The target is an anti-proliferative protein domain-containing protein from Caenorhabditis.

Target sequence: MFLEVQETVRFLASFMYGRIPRSRVKAFCAHLSSLLSEAIDEKQTVERFDLIVFADGKSDEAIVQAARRAYVHLTELQECMNNGLIMEITDGRVRALTPFSAQIVFPKTANPMEFEKLRIH

Starting minibinder sequence: MIEEIKEVMKLVEEDKDIDESDKALALDNLAELLKGAKVSESKGGGSFTFDFDGPPEFYLRLVEKILEDKSNKAFKALKKLFEKVEKELKKQ

In silico complex, binder last:
């Protein structure tokens, strides 16, 4: 699930740019990628990994530790994420869930013709 | 479905191993799920569905995370509810 982890991290980072210094966002992404990959491997699950991001004030430890290691205050990060979300990470798909929406983060919404050309080889 | 949601809420409420802040969060999310289910039952006239603008699994996944290491009884009931919700969502 390497691509799925990278797309999850990129999606979360998109809320941080412009509010948190770029160098700290990059550090957060690197730490989160490592911590998230490790957490997924420990569960040895191939079905689904749910990453809780400030939903009702709860966050997975990977989020908390990535922020701490990158010197990003949890309050600042929570403000970037606003209403919180759950990242659903499965083999071949990443979704972002809120109380109001389910958004496919990966694979990106594609023109079927253009997507098919890129995916063939 | 309504009865299964209420049963999970009752088990959470009665559990002595869950601290009060976690109980409050779990019950709040189950109440949101119950609101969606009640609205659908009223409209359905004998058919059960969820009437949400967003995904009902958001509430279930958050409650699952809250309970997973704290209560075997409530957690088992939640897993059964999760299975029924997934079946209903697949019916579309």
């Amino acid at each position: 699930m390497f691509l799925e982890v990278q797309e999850t991290v990129r999606f979360l980072a998109s809320f941080m740019y412009g509010r948190i210094p770029r160098s700290r966002v990059k550090a957060f992404c690197a730490h989160l990628s490592s911590l998230l990959s490790e957490a997924i491997d420990e569960k040895q699950t191939v079905e689904r990994f749910d990453l809780i991001v400030f939903a009702d004030g709860k966050s997975d430890e990977a989020i908390v530790q990535a922020a701490r290691r990158a010197y990003v205050h949890l309050t600042e990060l929570q403000e970037c994420m606003n209403n919180g979300l759950i990242m659903e990470i499965t083999d071949g798909r990443v979704r972002a869930l809120t109380p109001f929406s389910a958004q496919i983060v990966f694979p990106k919404t594609a023109n079927p013709m253009e997507f098919e050309k890129l995916r063939i080889h | 479905m309504i009865e299964e949601i209420k049963e999970v809420m009752k088990l959470v409420e009665e559990d002595k191993d869950i601290d009060e802040s976690d109980k409050a969060l779990a019950l709040d999310n189950l109440a949101e799920l119950l609101k969606g289910a009640k609205v659908s039952e009223s409209k359905g006239g004998g058919s059960f569905t969820f009437d949400f603008d967003g995904p009902p699994e958001f509430y279930l996944r958050l409650v699952e995370k809250i309970l997973e290491d704290k209560s075997n009884k409530a957690f088992k009931a939640l897993k059964k509810l999760f299975e029924k919700v997934e079946k209903e969502l697949k019916k579309q």

All structures and outcomes here are computed rather than measured, and each effect comes from comparing how a structure prediction model rates the interfaces.

How does the variant D22→N/F58→H/E86→D compare with the starting design? It scores below it, so the starting design remains the incumbent. In the original, binder D22 on helix 2 forms a salt bridge with target K58, F58 on helix 3 rests against target A55, I86, L97, T98 and P99, and E86 on helix 4 only grazes target R48. The model cannot place the variant reliably, so its new contacts are unknown. Removing a charge pair and putting polar histidine on a largely hydrophobic patch could both hurt, but these effects are not separated.

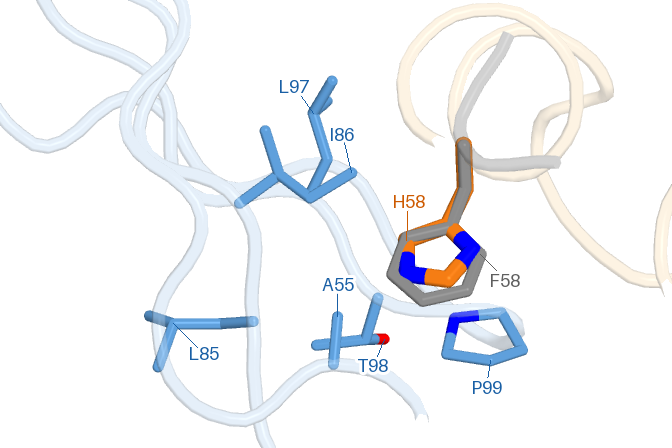
The F58→H swap near target A55, I86, L97, T98 and P99, with the old side chain in gray, the new one in orange and target residues in blue. These views use one predicted model apiece and draw its polar contacts as dashes; the text goes by what most predictions agree on, which may be fewer bonds.

What does D53→S do in the loop before the binder's helix 3? Predicted affinity is essentially unchanged, and the incumbent stays. The aspartate brushes target F100, and the serine brushes P99 and F100. Neither engages the target firmly, which probably explains why the charge is dispensable.

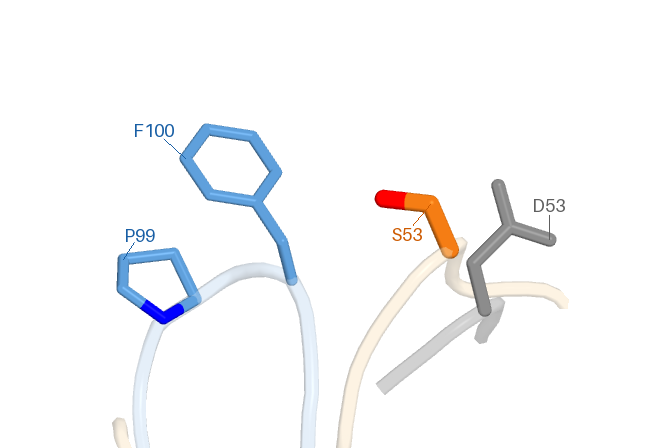
The D53→S swap beside target P99 and F100.

What happens with K65→Y on helix 3? The variant scores level with the incumbent and is not kept. The lysine lies against target I52 and forms a salt bridge with D60. Tyrosine keeps the I52 contact, also leans on target K58 and D60, and hydrogen-bonds to D60. Its broad ring and hydroxyl seem to make up for the lost charge pair.

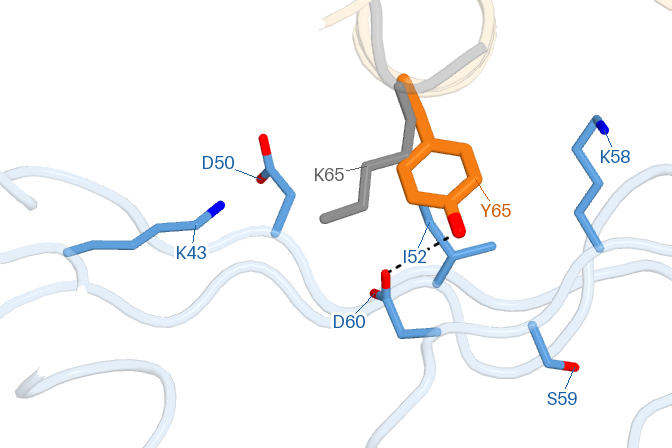
The K65→Y swap among target residues including I52, K58 and D60.

How does L25→I/G54→F/P55→N fare? Predicted affinity is much higher, and this variant becomes the incumbent. In the loop leading into helix 3, binder P55 rests on target L97, S101 and A102. Asparagine instead hydrogen-bonds to the backbone of target T98 and S101, lies against F100 and S101, and makes a backbone-to-backbone hydrogen bond with P99. Proline has neither a backbone NH nor a polar side chain to offer this exposed target loop.

Binder F54, like the glycine it replaces, only skims the loop, while I25 keeps leucine's contact with target D56 but loses the one with K58. The new hydrogen bonds are the most plausible source of the gain, though no swap is tested alone.

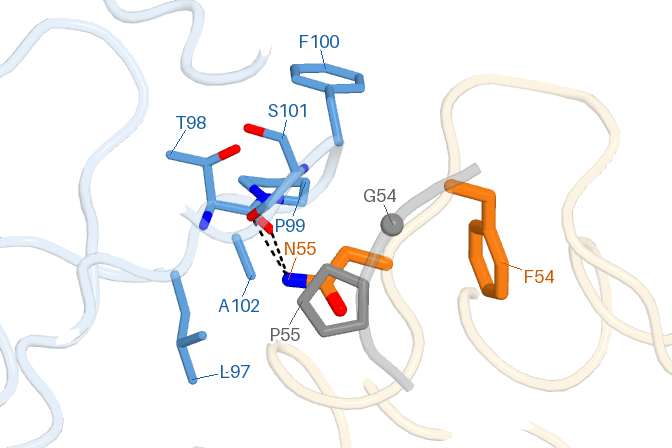
The P55→N and G54→F swaps along the target segment from L97 to A102.

What is the effect of L11→A/D53→S/L62→I? The variant is about as likely to bind, by the model, and the incumbent is retained. Binder position 11 on helix 1 has no lasting target contact with either residue. S53 forms a hydrogen bond to the backbone of target F100, which the aspartate merely grazes. On helix 3, leucine 62 touches target I52 and A55, whereas isoleucine touches A55 and I86. A similar hydrophobic side chain appears acceptable there, at least in this combination.

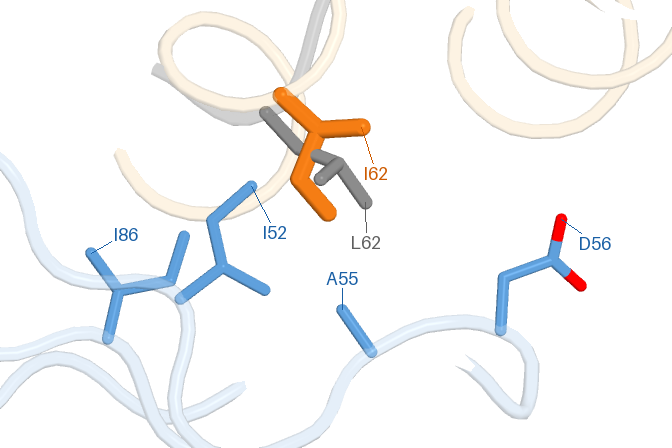
The L62→I swap near target I52, A55, D56 and I86.

Does K70→R, in the loop after helix 3, change the prediction? It leaves predicted affinity about where it was and is not adopted. Neither lysine nor arginine makes steady contact with the target, and the positive charge is preserved, so the interface has little to respond to.

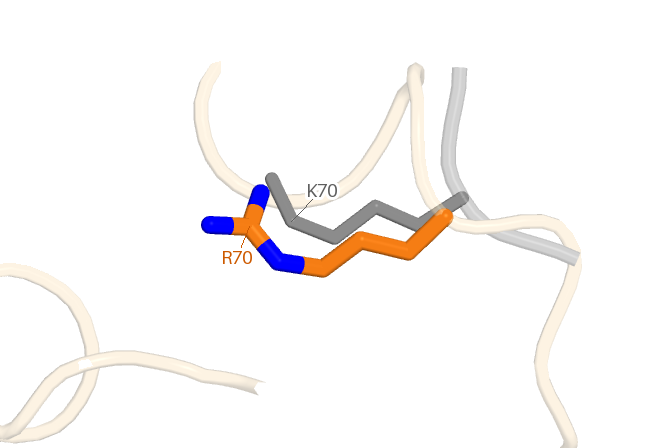
The K70→R swap, with no target residue close enough to be drawn.

Where does D53→S/F82→Q/E86→D rank? It scores above the incumbent and takes its place. Binder S53 lightly touches target P99 and F100, much as the aspartate touches F100. Positions 82 and 86 on helix 4 have no stable target contact before or after. The contacts do not explain the gain. D53→S alone made no difference in the starting design, but that does not establish which swap matters here.

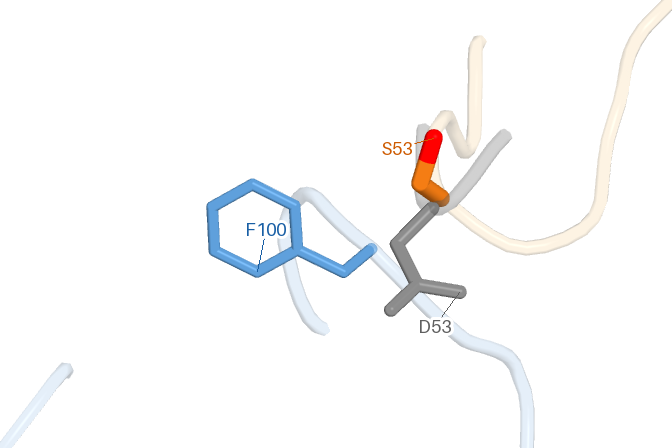
The D53→S swap next to target F100.

What follows from N55→V/K65→I/E68→Q? These swaps are expected to reduce affinity sharply, so the incumbent stands. Binder V55 keeps the backbone hydrogen bond with target P99 and sits against the loop, but it cannot reproduce asparagine's bonds to T98 and S101. I65 touches target D50, I52 and I86, giving up lysine's salt bridge with D60 and its hydrogen bond to the D50 backbone. Just past helix 3, Q68 loses glutamate's salt bridge with target K43. Every swap removes a polar interaction, and the added nonpolar contact apparently does not compensate, although the cost cannot be divided among them.

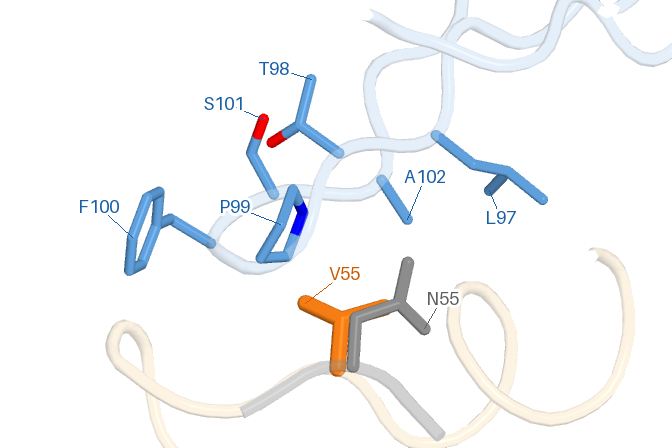
The N55→V swap beside target L97 to A102, including T98, P99 and S101.

How does the model respond to G46→D in a binder loop? The variant scores about the same, and the incumbent carries on. Neither residue has a persistent target contact, so the added negative charge probably has no partner to attract or repel.

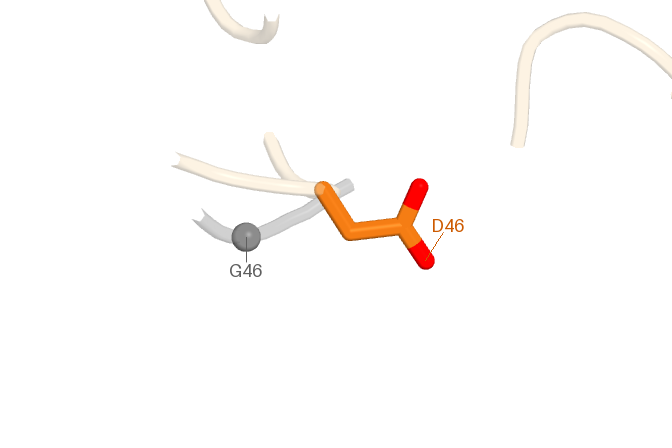
The G46→D swap, with no target residue near enough to show.

What does F52→L/Y59→D/L62→K do to the design? It makes the design far less likely to bind, by the model, and is set aside. Binder loop position 52 only brushes target F100 with either residue. On helix 3, Y59 rests on target P99, a contact that aspartate loses. K62 keeps leucine's contact with target A55 and gains a salt bridge with D56, but no longer touches I52. The new charge pair does not rescue the variant, perhaps because hydrophobic contact is lost at both helix positions.

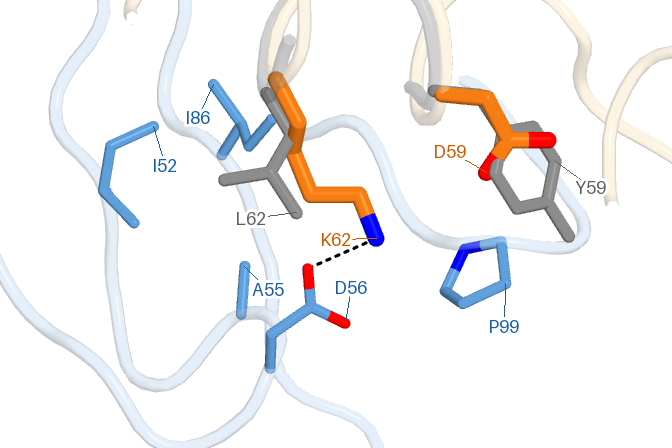
The L62→K and Y59→D swaps near target I52, A55, D56, I86 and P99.

What comes of E57→D on helix 3? Predicted affinity is lower, and the incumbent keeps its glutamate. Both binder residues form a salt bridge with target R95, and aspartate even avoids glutamate's closeness to the like-charged target E88. The contacts alone therefore do not account for the drop. The shorter side chain may reach R95 with poorer geometry, or it may suit the helix less well.

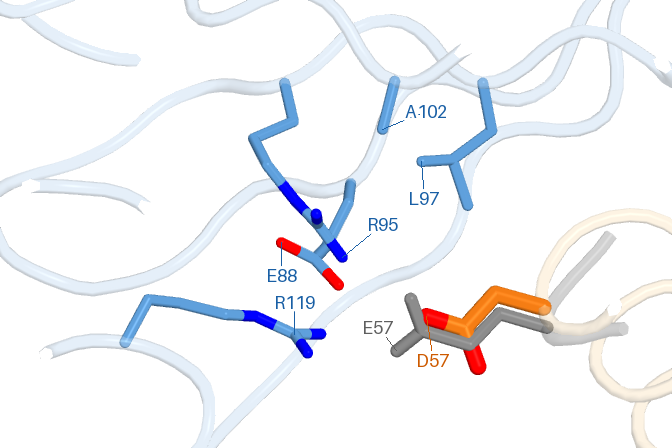
The E57→D swap with nearby target residues including E88, R95 and L97.

How does E57→D/F58→L/I66→Y compare? It scores far below the incumbent and is dropped. All these positions lie on helix 3, where binder E57 pairs with target R95, F58 covers the patch around I86, L97 and P99, and I66 touches target K58. No dependable arrangement is predicted for the variant. E57→D is already unfavorable alone, and a smaller side chain at 58 or a bulkier one at 66 may add to the loss.

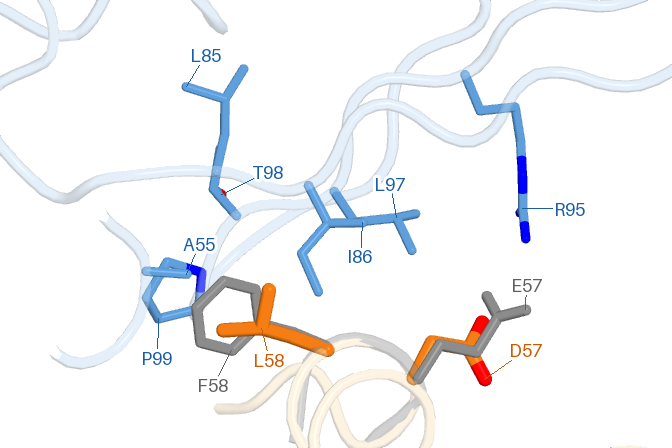
The F58→L and E57→D swaps near target A55, I86, R95, L97 and P99.

What about E88→V on the binder's helix 4? This swap is expected to enhance affinity, and the variant becomes the incumbent. Neither glutamate nor valine at this position contacts the target consistently, so the contacts offer no explanation. An indirect effect on the binder's own packing or overall charge is possible but unproven.

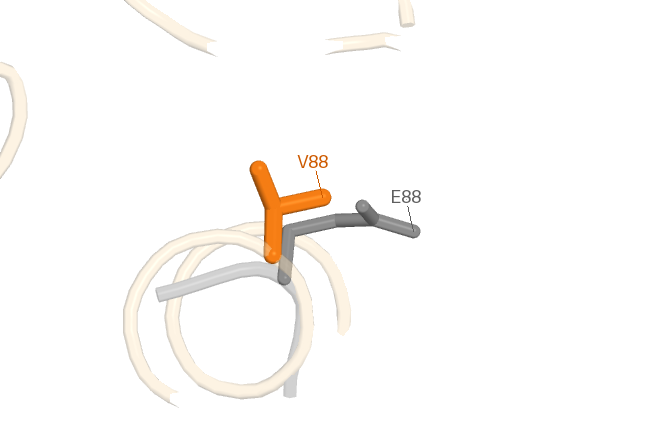
The binder's E88→V swap, with no target residue within drawing distance.

What is predicted for F58→I/R61→Q/L62→H? Affinity is predicted to be much lower, and the incumbent is unchanged. In the incumbent, F58 and L62 supply hydrophobic contact along helix 3, while binder R61 forms salt bridges with target D50 and E88 and lies against R48. The model finds no trustworthy placement for the variant. Removing the aromatic ring, neutralizing the arginine and making position 62 polar probably disrupts the center of the interface, though no single swap can be blamed.

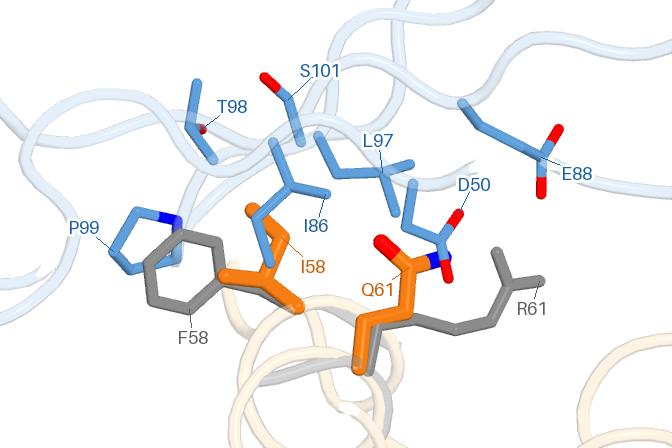
The F58→I and R61→Q swaps, laid onto the earlier design's pose, near target D50, I86, E88, L97 and P99.

Does I25→Q on helix 2 make a difference? Predicted affinity holds roughly steady, so isoleucine stays. It rests on target D56, whereas glutamine hydrogen-bonds to that residue's side chain and backbone and touches target K58. Meanwhile, binder D22 loses its salt bridge with K58. The gains and losses may cancel, suggesting that this position accepts either polar or nonpolar contact.

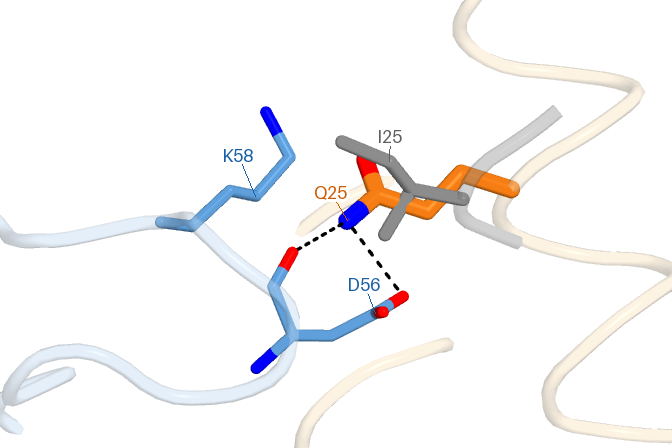
The I25→Q swap beside target D56 and K58.

How does E64→R on helix 3 turn out? The variant is less likely to bind, by the model, and is not carried forward. Binder E64 forms a salt bridge with target R48, although it also sits near the negative D50. Arginine loses that bridge and brings positive charge close to R48, without pairing with D50. R48 thus appears to determine which charge suits this position.

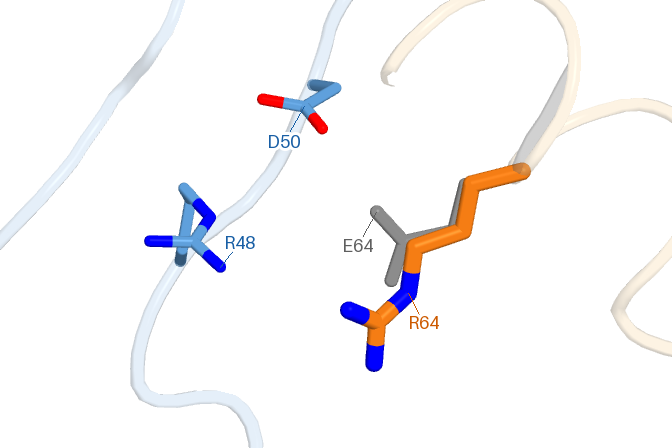
The E64→R swap near target R48 and D50.

What does Y59→L do on helix 3? It is expected to reduce affinity greatly, and the incumbent remains. Tyrosine lies against target P99, while leucine makes no steady target contact. Binder N55 also stops resting on target S101. Aromatic rings often stack well on proline, and this single swap suggests that hydrophobicity is not enough without tyrosine's reach or flat face. The same loss could explain much of the earlier drop involving Y59→D.

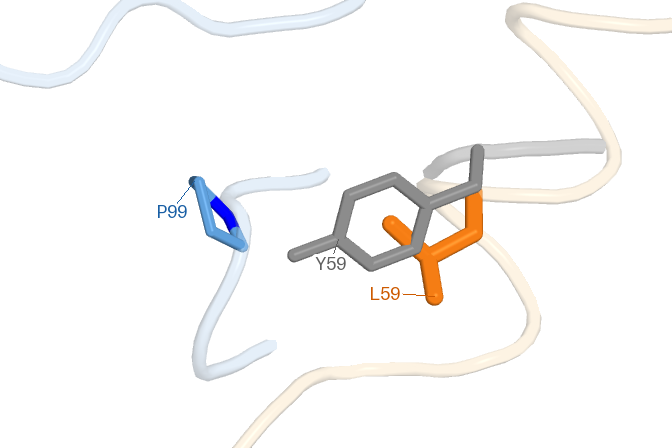
The Y59→L swap next to target P99.

Where does S53→Q/N55→D/Y59→D leave the design? Its predicted affinity is far lower, so the incumbent is kept. Binder Q53 loses serine's light touch on the target loop. D55 retains only the backbone hydrogen bond with target P99, and D59 loses tyrosine's contact with that proline. Aspartate resembles asparagine in shape, but its charged side chain cannot donate hydrogen bonds to backbone carbonyls. That may contribute, although losing Y59 could be enough by itself.

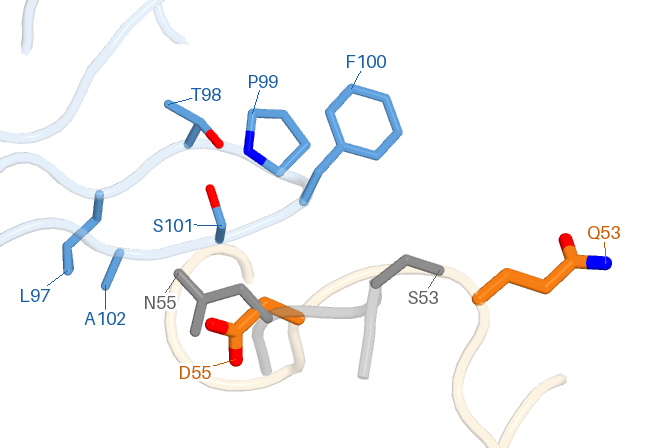
The N55→D and S53→Q swaps along target L97 to A102.

How does N55→T/F58→L/Y59→S perform? It scores far below the incumbent and does not replace it. Binder T55 keeps the backbone bond with target P99 and hydrogen-bonds to the backbone of F100 and S101, but loses asparagine's bond to T98. L58 still touches target I86, L97, T98 and P99, yet misses A55 and L85, which phenylalanine reaches. S59 loses the P99 contact. Preserving some hydrogen bonding seems insufficient when both aromatic rings are gone, though the individual effects are not resolved.

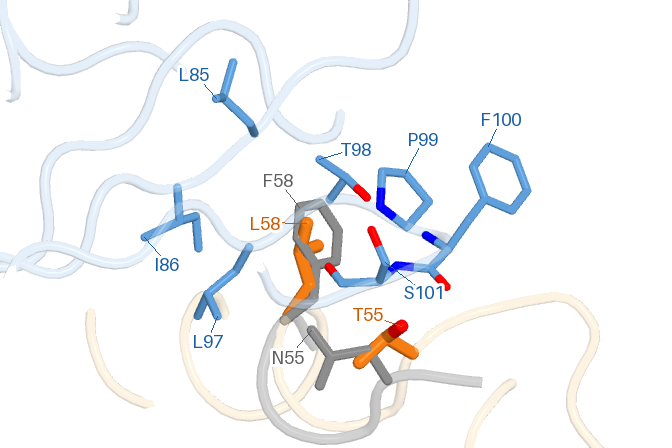
The F58→L and N55→T swaps near target L85, I86 and L97 to S101.

The best design overall is the incumbent carrying L25→I/D53→S/G54→F/P55→N/F82→Q/E86→D/E88→V. Its predicted affinity is much higher than that of the starting design, and the model is confident in its interface.

Final sequence: MIEEIKEVMKLVEEDKDIDESDKAIALDNLAELLKGAKVSESKGGGSFTFDFSFNPEFYLRLVEKILEDKSNKAFKALKKLQEKVDKVLKKQ

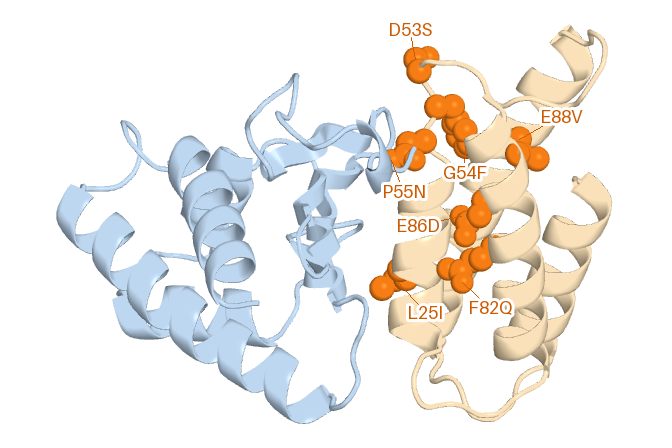
The whole final complex, with the target in pale blue, the binder in pale orange and the side chains that differ from the start as orange spheres.

The predictions favor a binder whose helix 3 and preceding loop cover the target's hydrophobic patch and the loop from T98 to S101. They favor tyrosine at binder position 59 against target P99, phenylalanine at 58 across target A55, L85, I86, L97, T98 and P99, and asparagine at 55 to hydrogen-bond with the loop's backbone. Only the tyrosine is supported by a single swap, while the other preferences are inferred from combinations. Position 62 appears best filled by leucine or isoleucine.

Around this center, the predictions favor glutamate at binder 57 for target R95 and at 64 for target R48. Binder R61, facing target D50 and E88, and binder E68, facing target K43, also supply complementary charges, though neither is tested alone. Position 65 accepts lysine or tyrosine, both able to touch target I52 and bond with D60, and position 25 accepts isoleucine or glutamine. Valine at binder 88 is favored for reasons the contacts do not reveal. By the model, the changes to avoid are replacing the aromatic rings at 58 and 59, giving up asparagine's hydrogen bonds at 55, shortening the acid at 57 and placing a positive charge at 64.